Notebook: single edits to a nanobody against an IucA/IucC family C-terminal-domain protein

Target, the IucA/IucC family C-terminal-domain containing protein from Gracilibacillus: MNELINDLKNYHLHLNPKEGVLVTDLFDDAKCKHMLEEQSNIWGAPNLVIAASMFIKRYAMITVSSTMYSMIVHQTVLSLHPATLTWSKNGSLGLKHEEVVYITLNKTNRNTIRESYLQQLFAQHLTPLVLTLSRMTGVKEEMLWENIAVRINSVYRKLLEKNPSEQVITNIYEDFHFLIQADAELFGIGSNPLACYLKIGEELKENPQRKTCCLYYLLDKNRGKGNYCVNCPLI
Binder, starting nanobody: EVQLVESGGGQVETGGSLRLSCQASGSTSNIVLDAWFRQRPGKEREFVATIYVKWGGKTYGSSVKGRFTISRDNAKSTVYLQMNSLKPEDTAVYYCYAYVFPVESWGQGTQVTVSS

Here is the predicted structure of the unmutated complex.
Amino acid sequence: MNELINDLKNYHLHLNPKEGVLVTDLFDDAKCKHMLEEQSNIWGAPNLVIAASMFIKRYAMITVSSTMYSMIVHQTVLSLHPATLTWSKNGSLGLKHEEVVYITLNKTNRNTIRESYLQQLFAQHLTPLVLTLSRMTGVKEEMLWENIAVRINSVYRKLLEKNPSEQVITNIYEDFHFLIQADAELFGIGSNPLACYLKIGEELKENPQRKTCCLYYLLDKNRGKGNYCVNCPLI
Amino acid sequence: EVQLVESGGGQVETGGSLRLSCQASGSTSNIVLDAWFRQRPGKEREFVATIYVKWGGKTYGSSVKGRFTISRDNAKSTVYLQMNSLKPEDTAVYYCYAYVFPVESWGQGTQVTVSS
């Protein structure tokens, strides 16, 4: 448990936040737009399309990458329900200590809890957020979903690079195959939006180029300096 | 420790409805999540529906979404599964599940049979 809490800090997930915007408020168009306007200024994003891309890139690391990591390394699901999460403008999520819910995975419940929790994480959390961001900014949903998929590919690749035990390797591939083969119901939309961007086997190890541009190179700090994201399709 | 007792199973024709109940007893105030699972003949146990006690969030398996509804009466520590538009493929033993960190509890199961 203590190792899990320390690892979550690396994903910018913190207990007992002091201030921020409740994540369920971000499903409201006007409140989401206000958050993005504020965040745009902080990150030096020239417009809200760029801000939305950067927001999901960061948000997916905090929520999706941390979930995949915790399920594999710690055999634990930490519930990240939107009603318990606060977005901080420093780019982190806060969760109240008394609202922390852990579910320990075992041989009997792993597949079932994985499916149930990932449906909550996507259909009831990430998908509404993606739809709100797309509606408010005009950003293409496919780019936001690829931002999420890149985070999933990255966490699995990095775990495999650490030469983990055979059981951990098995868990990595089983969880990854689950996501690729998941029905549309896991995501609460008409098709699996991640499957075409998730890479497995040798292709995963080579850190493949993205299909869509995340617009990272257009941040004020990056414009004209050649600072592209690692997987940029423009290079 | 939490103990779970299912009821409401039985036989019904295709297109019919059943409502399953699961009464929890014991140390029920700390239940994190209630769920329904089922085991169809010759198949492994599979997820049907969950409800998170604190937030009321509900999730459903793809084969039952739109037809089944999970609900909970917190005062009675009772979880329900309303099953509508039943199909022969829904024939299974249905199990109630409760999680109280780090311990899980299972009911004994109740048979649901959907005839053609």

Numbering runs sequentially along each chain and follows no antibody scheme. No measured affinities stand behind the binding calls below; structures and outcomes alike are computed predictions.

The modelled site on the target combines strand residues around Tyr102, Ile103 and Thr104, a helix running through Thr112, Ser116, Tyr117 and Gln120, and loop residues such as Ser79, His81 and Asn106. Glu99 and Glu185 add negative charge near the rim. On the starting binder, CDR2 supplies much of the contact: Thr50 hydrogen-bonds to target Ser116, Tyr52 lies against Gln120, and Trp55 covers Ser79, His81, Thr84 and Val101. In CDR3, Tyr99 meets Ile103 and Glu104 hydrogen-bonds to Asn109. Framework residue Phe47 rests against the helix, while framework Lys65 forms a salt bridge with Glu185. Each step below makes one edit to the parent sequence, meaning the best design so far.

Step 1. Tyrosine 52 to arginine on the binder: predicted binding down vs. the parent sequence. Position 52 is in CDR2, where the tyrosine rests against target Gln120. The model finds no settled position for the arginine, so that contact has no clear replacement. A likely reason is that a long, charged, flexible chain is a poor substitute for an aromatic ring here. Tyr52 stays.

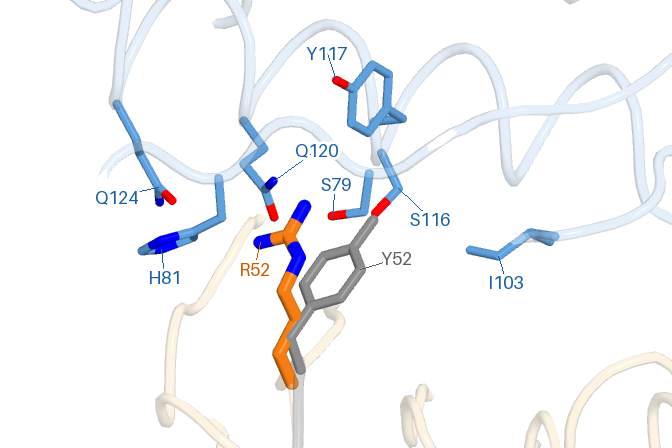
Tyrosine 52 to arginine, laid onto the earlier design's pose, with the old side chain gray, the new one orange and target residues including Ile103, Ser116, Tyr117 and Gln120 blue. Dashes in these pictures mark polar contacts in a single prediction; the text counts only contacts that most of the models share.

Step 2. With glutamate 104 to arginine, the predicted association of this binder with the target seems to deteriorate. Position 104 is in CDR3, and its glutamate hydrogen-bonds to target Asn109. The arginine has no well-defined placement in the model, leaving that bond unreplaced. The swap also reverses the charge and lengthens the side chain, either of which may contribute. The parent sequence is unchanged.

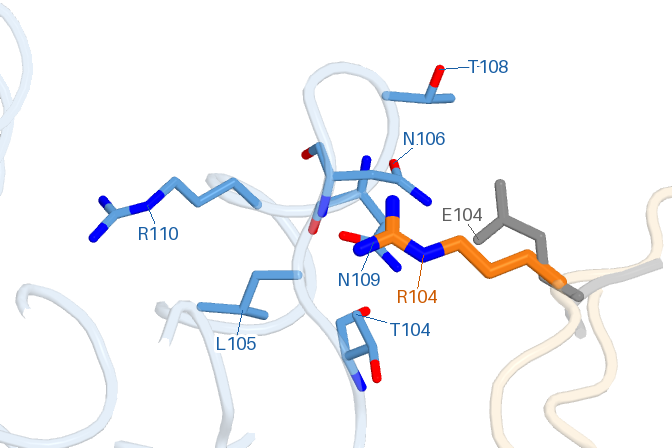
Glutamate 104 to arginine, laid onto the earlier design's pose, near target residues Asn106, Thr108 and Asn109.

Step 3. Flagging glutamate 104 to aspartate — by prediction, probably much tighter than the parent sequence. The acid is kept but shortened. Glu104 hydrogen-bonds to target Asn109 alone, whereas Asp104 reaches both Asn106 and Asn109. Elsewhere, binder Thr50 now also rests against Ser116, and Tyr99 against Thr104. The inference is that a compact acid suits this pair of polar asparagines. Asp104 is carried forward.

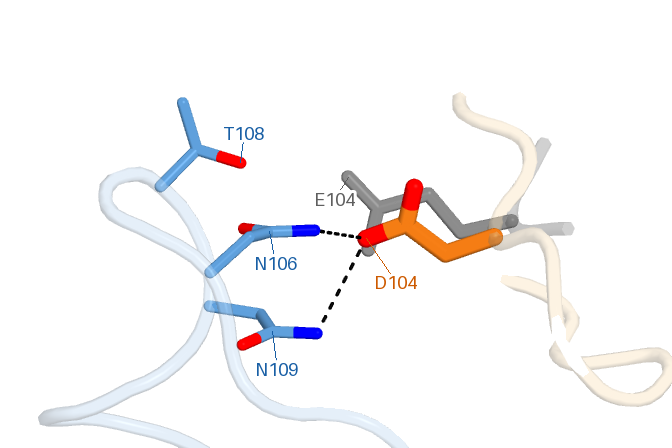
Glutamate 104 to aspartate, with target residues Asn106, Thr108 and Asn109.

Step 4. Swapping in glycine 57 to serine is predicted to leave the binder a stronger binder of the target. Gly57, in CDR2, has no steady contact with the target. Ser57 makes only light contact with His81, Gln120 and Gln124. A small hydroxyl plausibly suits these polar neighbors, though such faint contacts are thin evidence for the gain. Ser57 joins Asp104 in the parent sequence.

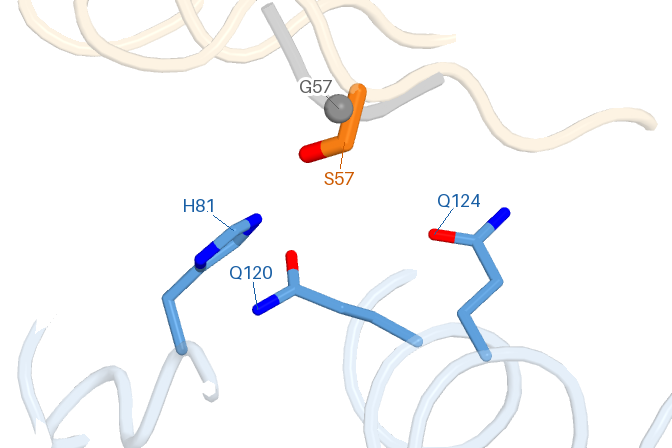
Glycine 57 to serine, with target residues His81, Gln120 and Gln124.

Step 5. The aspartate 104 to glutamate variant of this binder is predicted to be a weaker binder than the parent sequence. This restores the original CDR3 residue, now alongside Ser57. Glu104 keeps hydrogen bonds to both target asparagines, Asn106 and Asn109, so the listed contacts do not explain the drop. The result does agree with step 3 that the shorter acid is preferred. Asp104 stays.

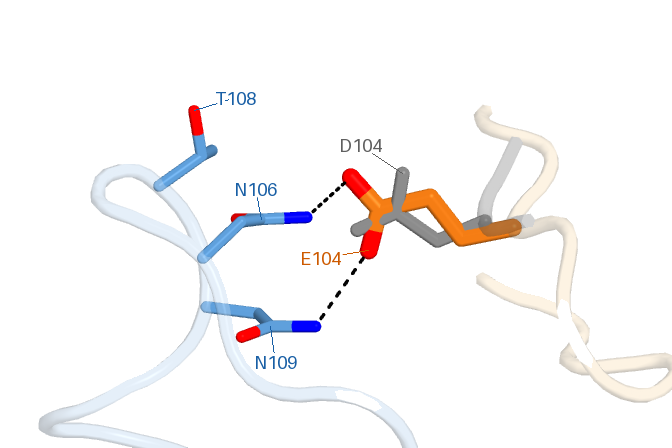
Aspartate 104 to glutamate, with target residues Asn106, Thr108 and Asn109.

Step 6. The tryptophan 55 to histidine mutation is predicted to compromise affinity for the target severely. Trp55, in CDR2, covers target residues Ser79, His81, Thr84 and Val101. His55 manages only slight contact with Thr84 and Glu99. Contacts from binder Tyr52 to Ile103 and from Tyr97 to Asn109 also disappear. The smaller, more polar ring probably cannot replace the broad surface of tryptophan. Trp55 stays.

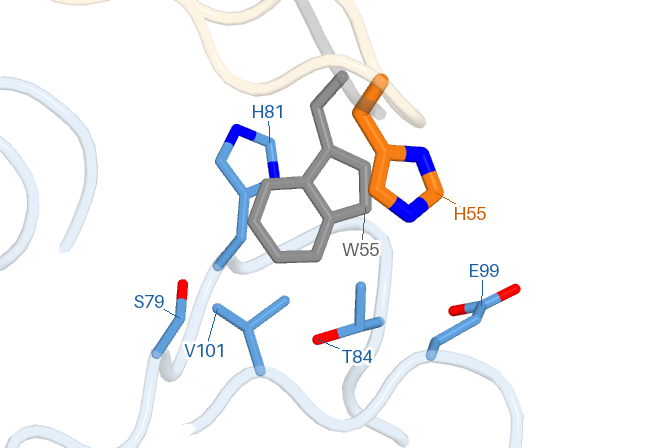
Tryptophan 55 to histidine, with target residues Ser79, His81, Thr84, Glu99 and Val101.

Step 7. Leucine 33 to methionine on the binder: predicted binding down vs. the parent sequence. Position 33 is in CDR1, where leucine lightly touches target Ile103 and Ile113. Methionine touches the same two residues just as lightly. Both side chains are hydrophobic, and the contacts give no reason for the decline. Leu33 stays.

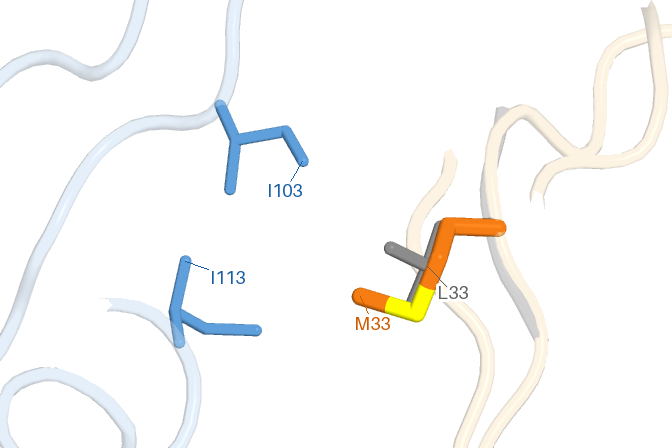
Leucine 33 to methionine, with target residues Ile103 and Ile113.

Step 8. With tyrosine 52 to tryptophan, the predicted association of this binder with the target seems to improve greatly. In the current parent sequence, Tyr52 lies against target Ile103 and Gln120. Trp52 keeps Ile103, exchanges Gln120 for Tyr117, and adds a hydrogen bond to Ser116. Nearby, Val32 now meets Ile103, Leu33 meets Ile113, and Thr50 hydrogen-bonds to Ser116. Some contacts made by Phe47, Lys54 and Lys58 are lost. The larger aromatic surface likely suits this mostly hydrophobic and aromatic patch. Trp52 is carried forward with Asp104 and Ser57.

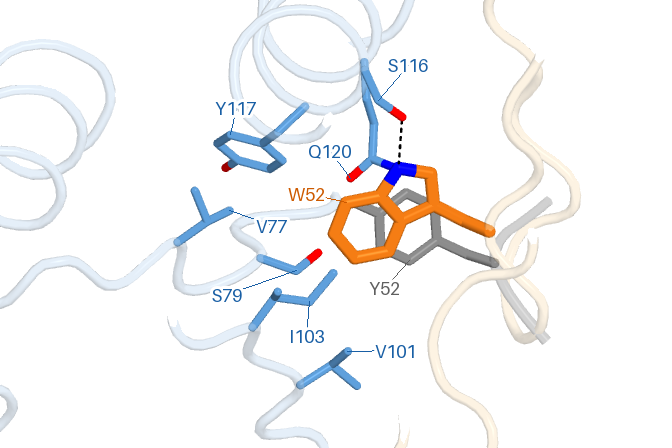
Tyrosine 52 to tryptophan, with target residues Ile103, Ser116, Tyr117 and Gln120 among those drawn.

Step 9. Flagging tryptophan 52 to aspartate — by prediction, probably looser than the parent sequence. Asp52 hydrogen-bonds to target Tyr117 and rests against it, but the contacts of Trp52 with Ile103 and Ser116 are gone. Binder Leu33 shifts from Ile103 to Tyr117. Lys58 gains a backbone hydrogen bond to Gln119, and Trp106 gains contact with Thr108. These additions do not appear to make up for a small, charged side chain replacing a large aromatic one. Trp52 stays.

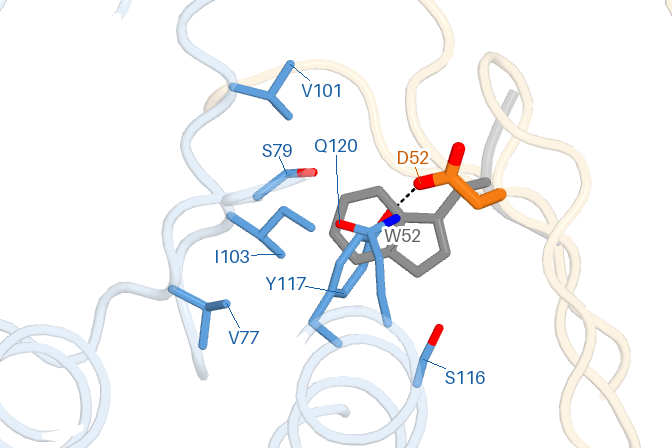
Tryptophan 52 to aspartate, with target residues Ile103, Ser116, Tyr117 and Gln120 among those drawn.

Step 10. Swapping in threonine 50 to histidine is predicted to leave the binder a much weaker binder of the target. Thr50, in CDR2, rests against target Ser116 and hydrogen-bonds to it. His50 keeps both interactions and adds contact with Thr112 and Ile113. The contact list therefore looks richer while the prediction falls sharply. Extra bulk may carry a cost here, but the contacts do not show it. Thr50 stays.

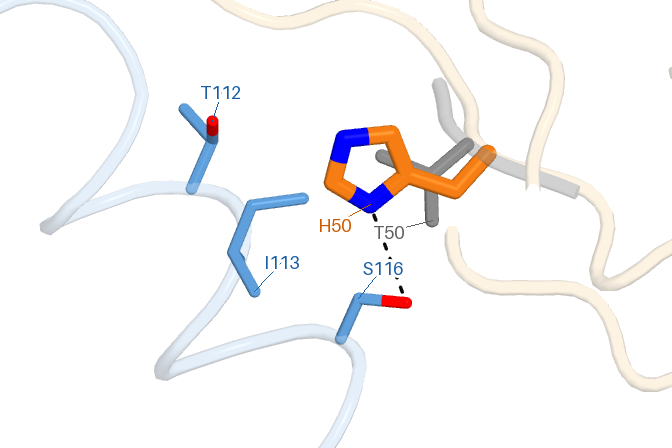
Threonine 50 to histidine, with target residues Thr112, Ile113 and Ser116.

Step 11. The tryptophan 55 to tyrosine variant of this binder is predicted to be a weaker binder than the parent sequence. In this parent, Trp55 lies against target His81 and Thr84. Tyr55 keeps both, reaches Ala83 and hydrogen-bonds to Glu99, while binder Ser57 gains contact with Gln120. The added contacts do not account for the decline. Tyrosine's smaller aromatic surface is one possible reason. Trp55 stays.

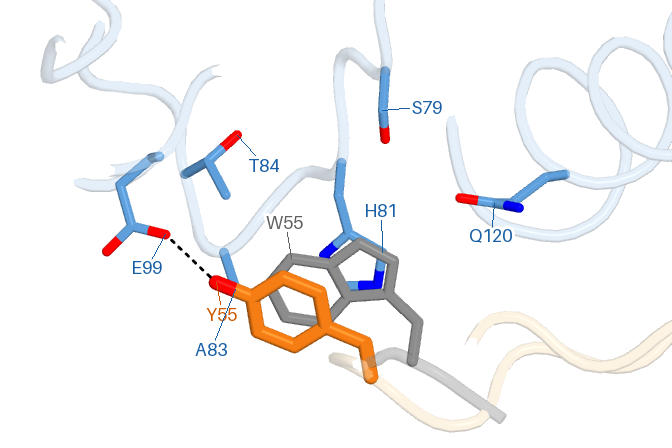
Tryptophan 55 to tyrosine, with target residues His81, Ala83, Thr84 and Glu99 among those drawn.

Step 12. The tryptophan 52 to alanine mutation is predicted to compromise affinity for the target severely. Ala52 retains just a faint touch on target Tyr117, losing Ile103 and the hydrogen bond to Ser116. Contacts from binder Leu33 to Ile103, Phe47 to Glu115 and Thr50 to Ser116 go too. New ones from Lys58 and Trp106 do not seem to compensate. The likely cause is the loss of nearly the whole aromatic side chain. Trp52 stays.

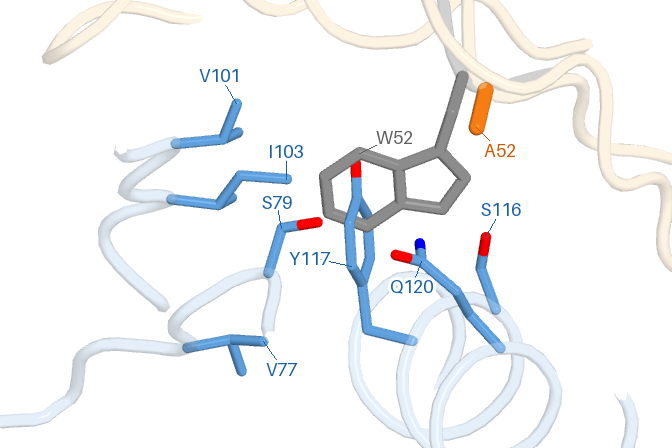
Tryptophan 52 to alanine, with target residues Ile103, Ser116, Tyr117 and Gln120 among those drawn.

Step 13. Phenylalanine 101 to tyrosine on the binder: predicted binding flat vs. the parent sequence. Position 101 is in CDR3, where the phenylalanine rests against target Tyr102. Tyrosine does the same, and its added hydroxyl makes no listed hydrogen bond. Keeping the aromatic ring probably preserves what matters here. With no predicted gain, Phe101 stays in the parent sequence.

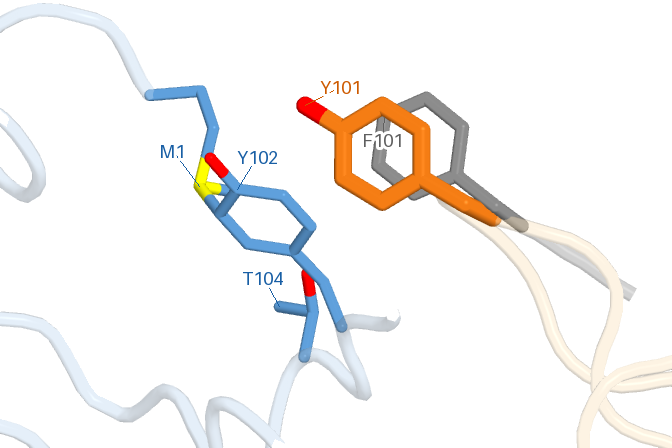
Phenylalanine 101 to tyrosine, with target residues Met1, Tyr102 and Thr104.

Step 14. With tryptophan 52 to asparagine, the predicted association of this binder with the target seems to deteriorate badly. Asn52 hydrogen-bonds to target Tyr117 but loses the contact with Ile103 and the bond to Ser116. Binder Thr50 also loses both its interactions with Ser116, and Leu33 its contact with Ile103. One polar bond is apparently a poor exchange for a broad aromatic surface. Trp52 stays.

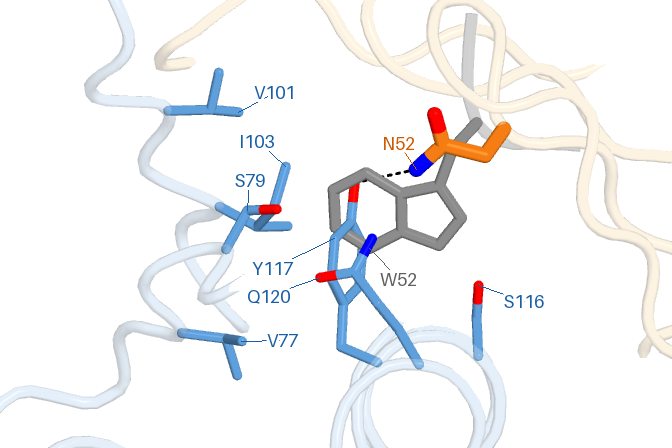
Tryptophan 52 to asparagine, with target residues Ile103, Ser116, Tyr117 and Gln120 among those drawn.

Step 15. Flagging tryptophan 55 to threonine — by prediction, probably far looser than the parent sequence. Thr55 still rests against target His81 but gives up Thr84. Binder Trp52 picks up contact with Gln120, which does not rescue the prediction. The small side chain likely leaves too little surface against the target. Trp55 stays.

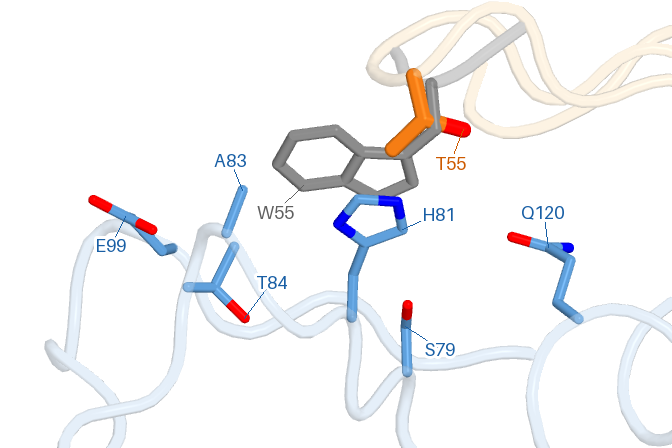
Tryptophan 55 to threonine, with target residues His81, Ala83, Thr84 and Glu99 among those drawn.

Step 16. Swapping in tryptophan 55 to serine is predicted to leave the binder a much weaker binder of the target. Ser55, like threonine before it, keeps target His81 and loses Thr84. Binder Ser57 gains contact with Gln120. Again, the probable cost is the missing aromatic bulk. Trp55 stays.

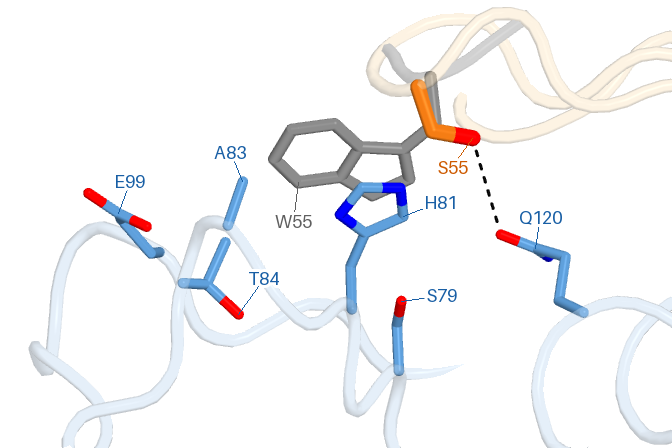
Tryptophan 55 to serine, with target residues His81, Ala83, Thr84 and Glu99 among those drawn.

Step 17. The threonine 50 to alanine variant of this binder is predicted to be a much weaker binder than the parent sequence. Ala50 only grazes target Ser116 and cannot make the side-chain hydrogen bond. Phe47 and Thr59 gain interactions with Ser116, yet the prediction still falls, and hydrogen bonds from Ser57 to Gln124 and Thr59 to Gln119 are lost. The missing hydroxyl is a plausible cause. Thr50 stays.

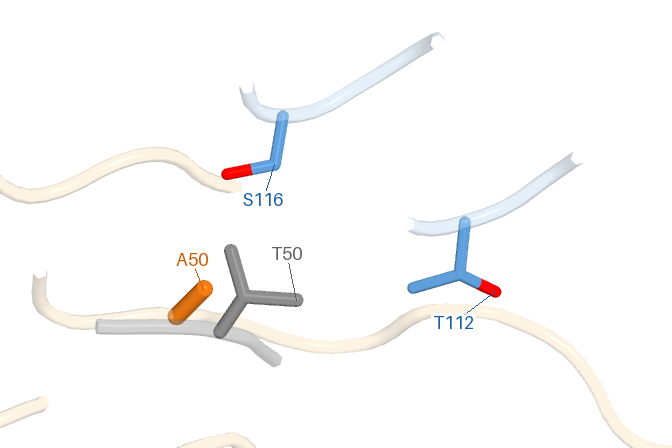
Threonine 50 to alanine, with target residues Thr112 and Ser116.

The overall best design is therefore the parent sequence left by step 8. It differs from the start by tyrosine 52 to tryptophan, glycine 57 to serine and glutamate 104 to aspartate, and it is predicted to bind far better than the start.

Final binder: EVQLVESGGGQVETGGSLRLSCQASGSTSNIVLDAWFRQRPGKEREFVATIWVKWGSKTYGSSVKGRFTISRDNAKSTVYLQMNSLKPEDTAVYYCYAYVFPVDSWGQGTQVTVSS

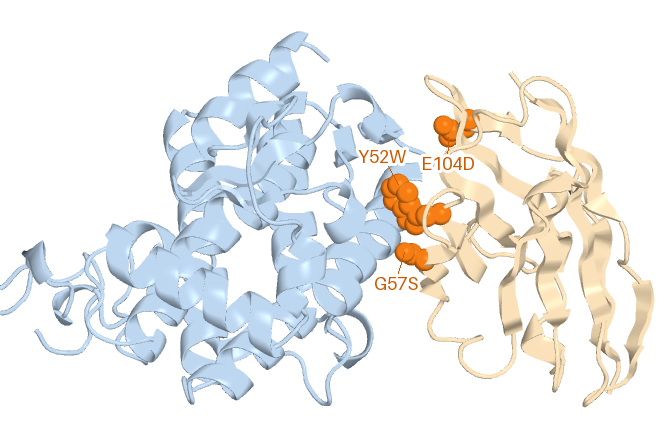
The whole final complex, with the target pale blue, the binder pale orange and the side chains that differ from the start shown as orange spheres.

What this target wants from a binder, as far as the predictions show, is two large aromatics in CDR2. At position 52 they favor tryptophan, set against Ile103 and Tyr117 with a hydrogen bond to Ser116; tyrosine ranks lower, and arginine, aspartate, asparagine and alanine are all poor replacements for the aromatic in place. At position 55 they favor tryptophan against His81 and Thr84, with tyrosine costing less than histidine, threonine or serine.

Between these and the helix, position 50 favors threonine, small yet able to hydrogen-bond to Ser116; both alanine and the bulkier histidine are predicted to cost a great deal. Position 57 favors serine over glycine beside His81, Gln120 and Gln124, on the evidence of a single comparison. In CDR3, position 104 favors a short acid near Asn106 and Asn109: aspartate is preferred to glutamate in both directions tested, and arginine is disfavored. Position 101 accepts phenylalanine or tyrosine against Tyr102, while position 33 favors leucine over methionine for reasons the contacts leave open.

The predictions advise against trimming the CDR2 tryptophans or trading them for small polar groups. They also caution against judging an edit by its contact list alone, since histidine 50 and tyrosine 55 both gain contacts and still rank lower.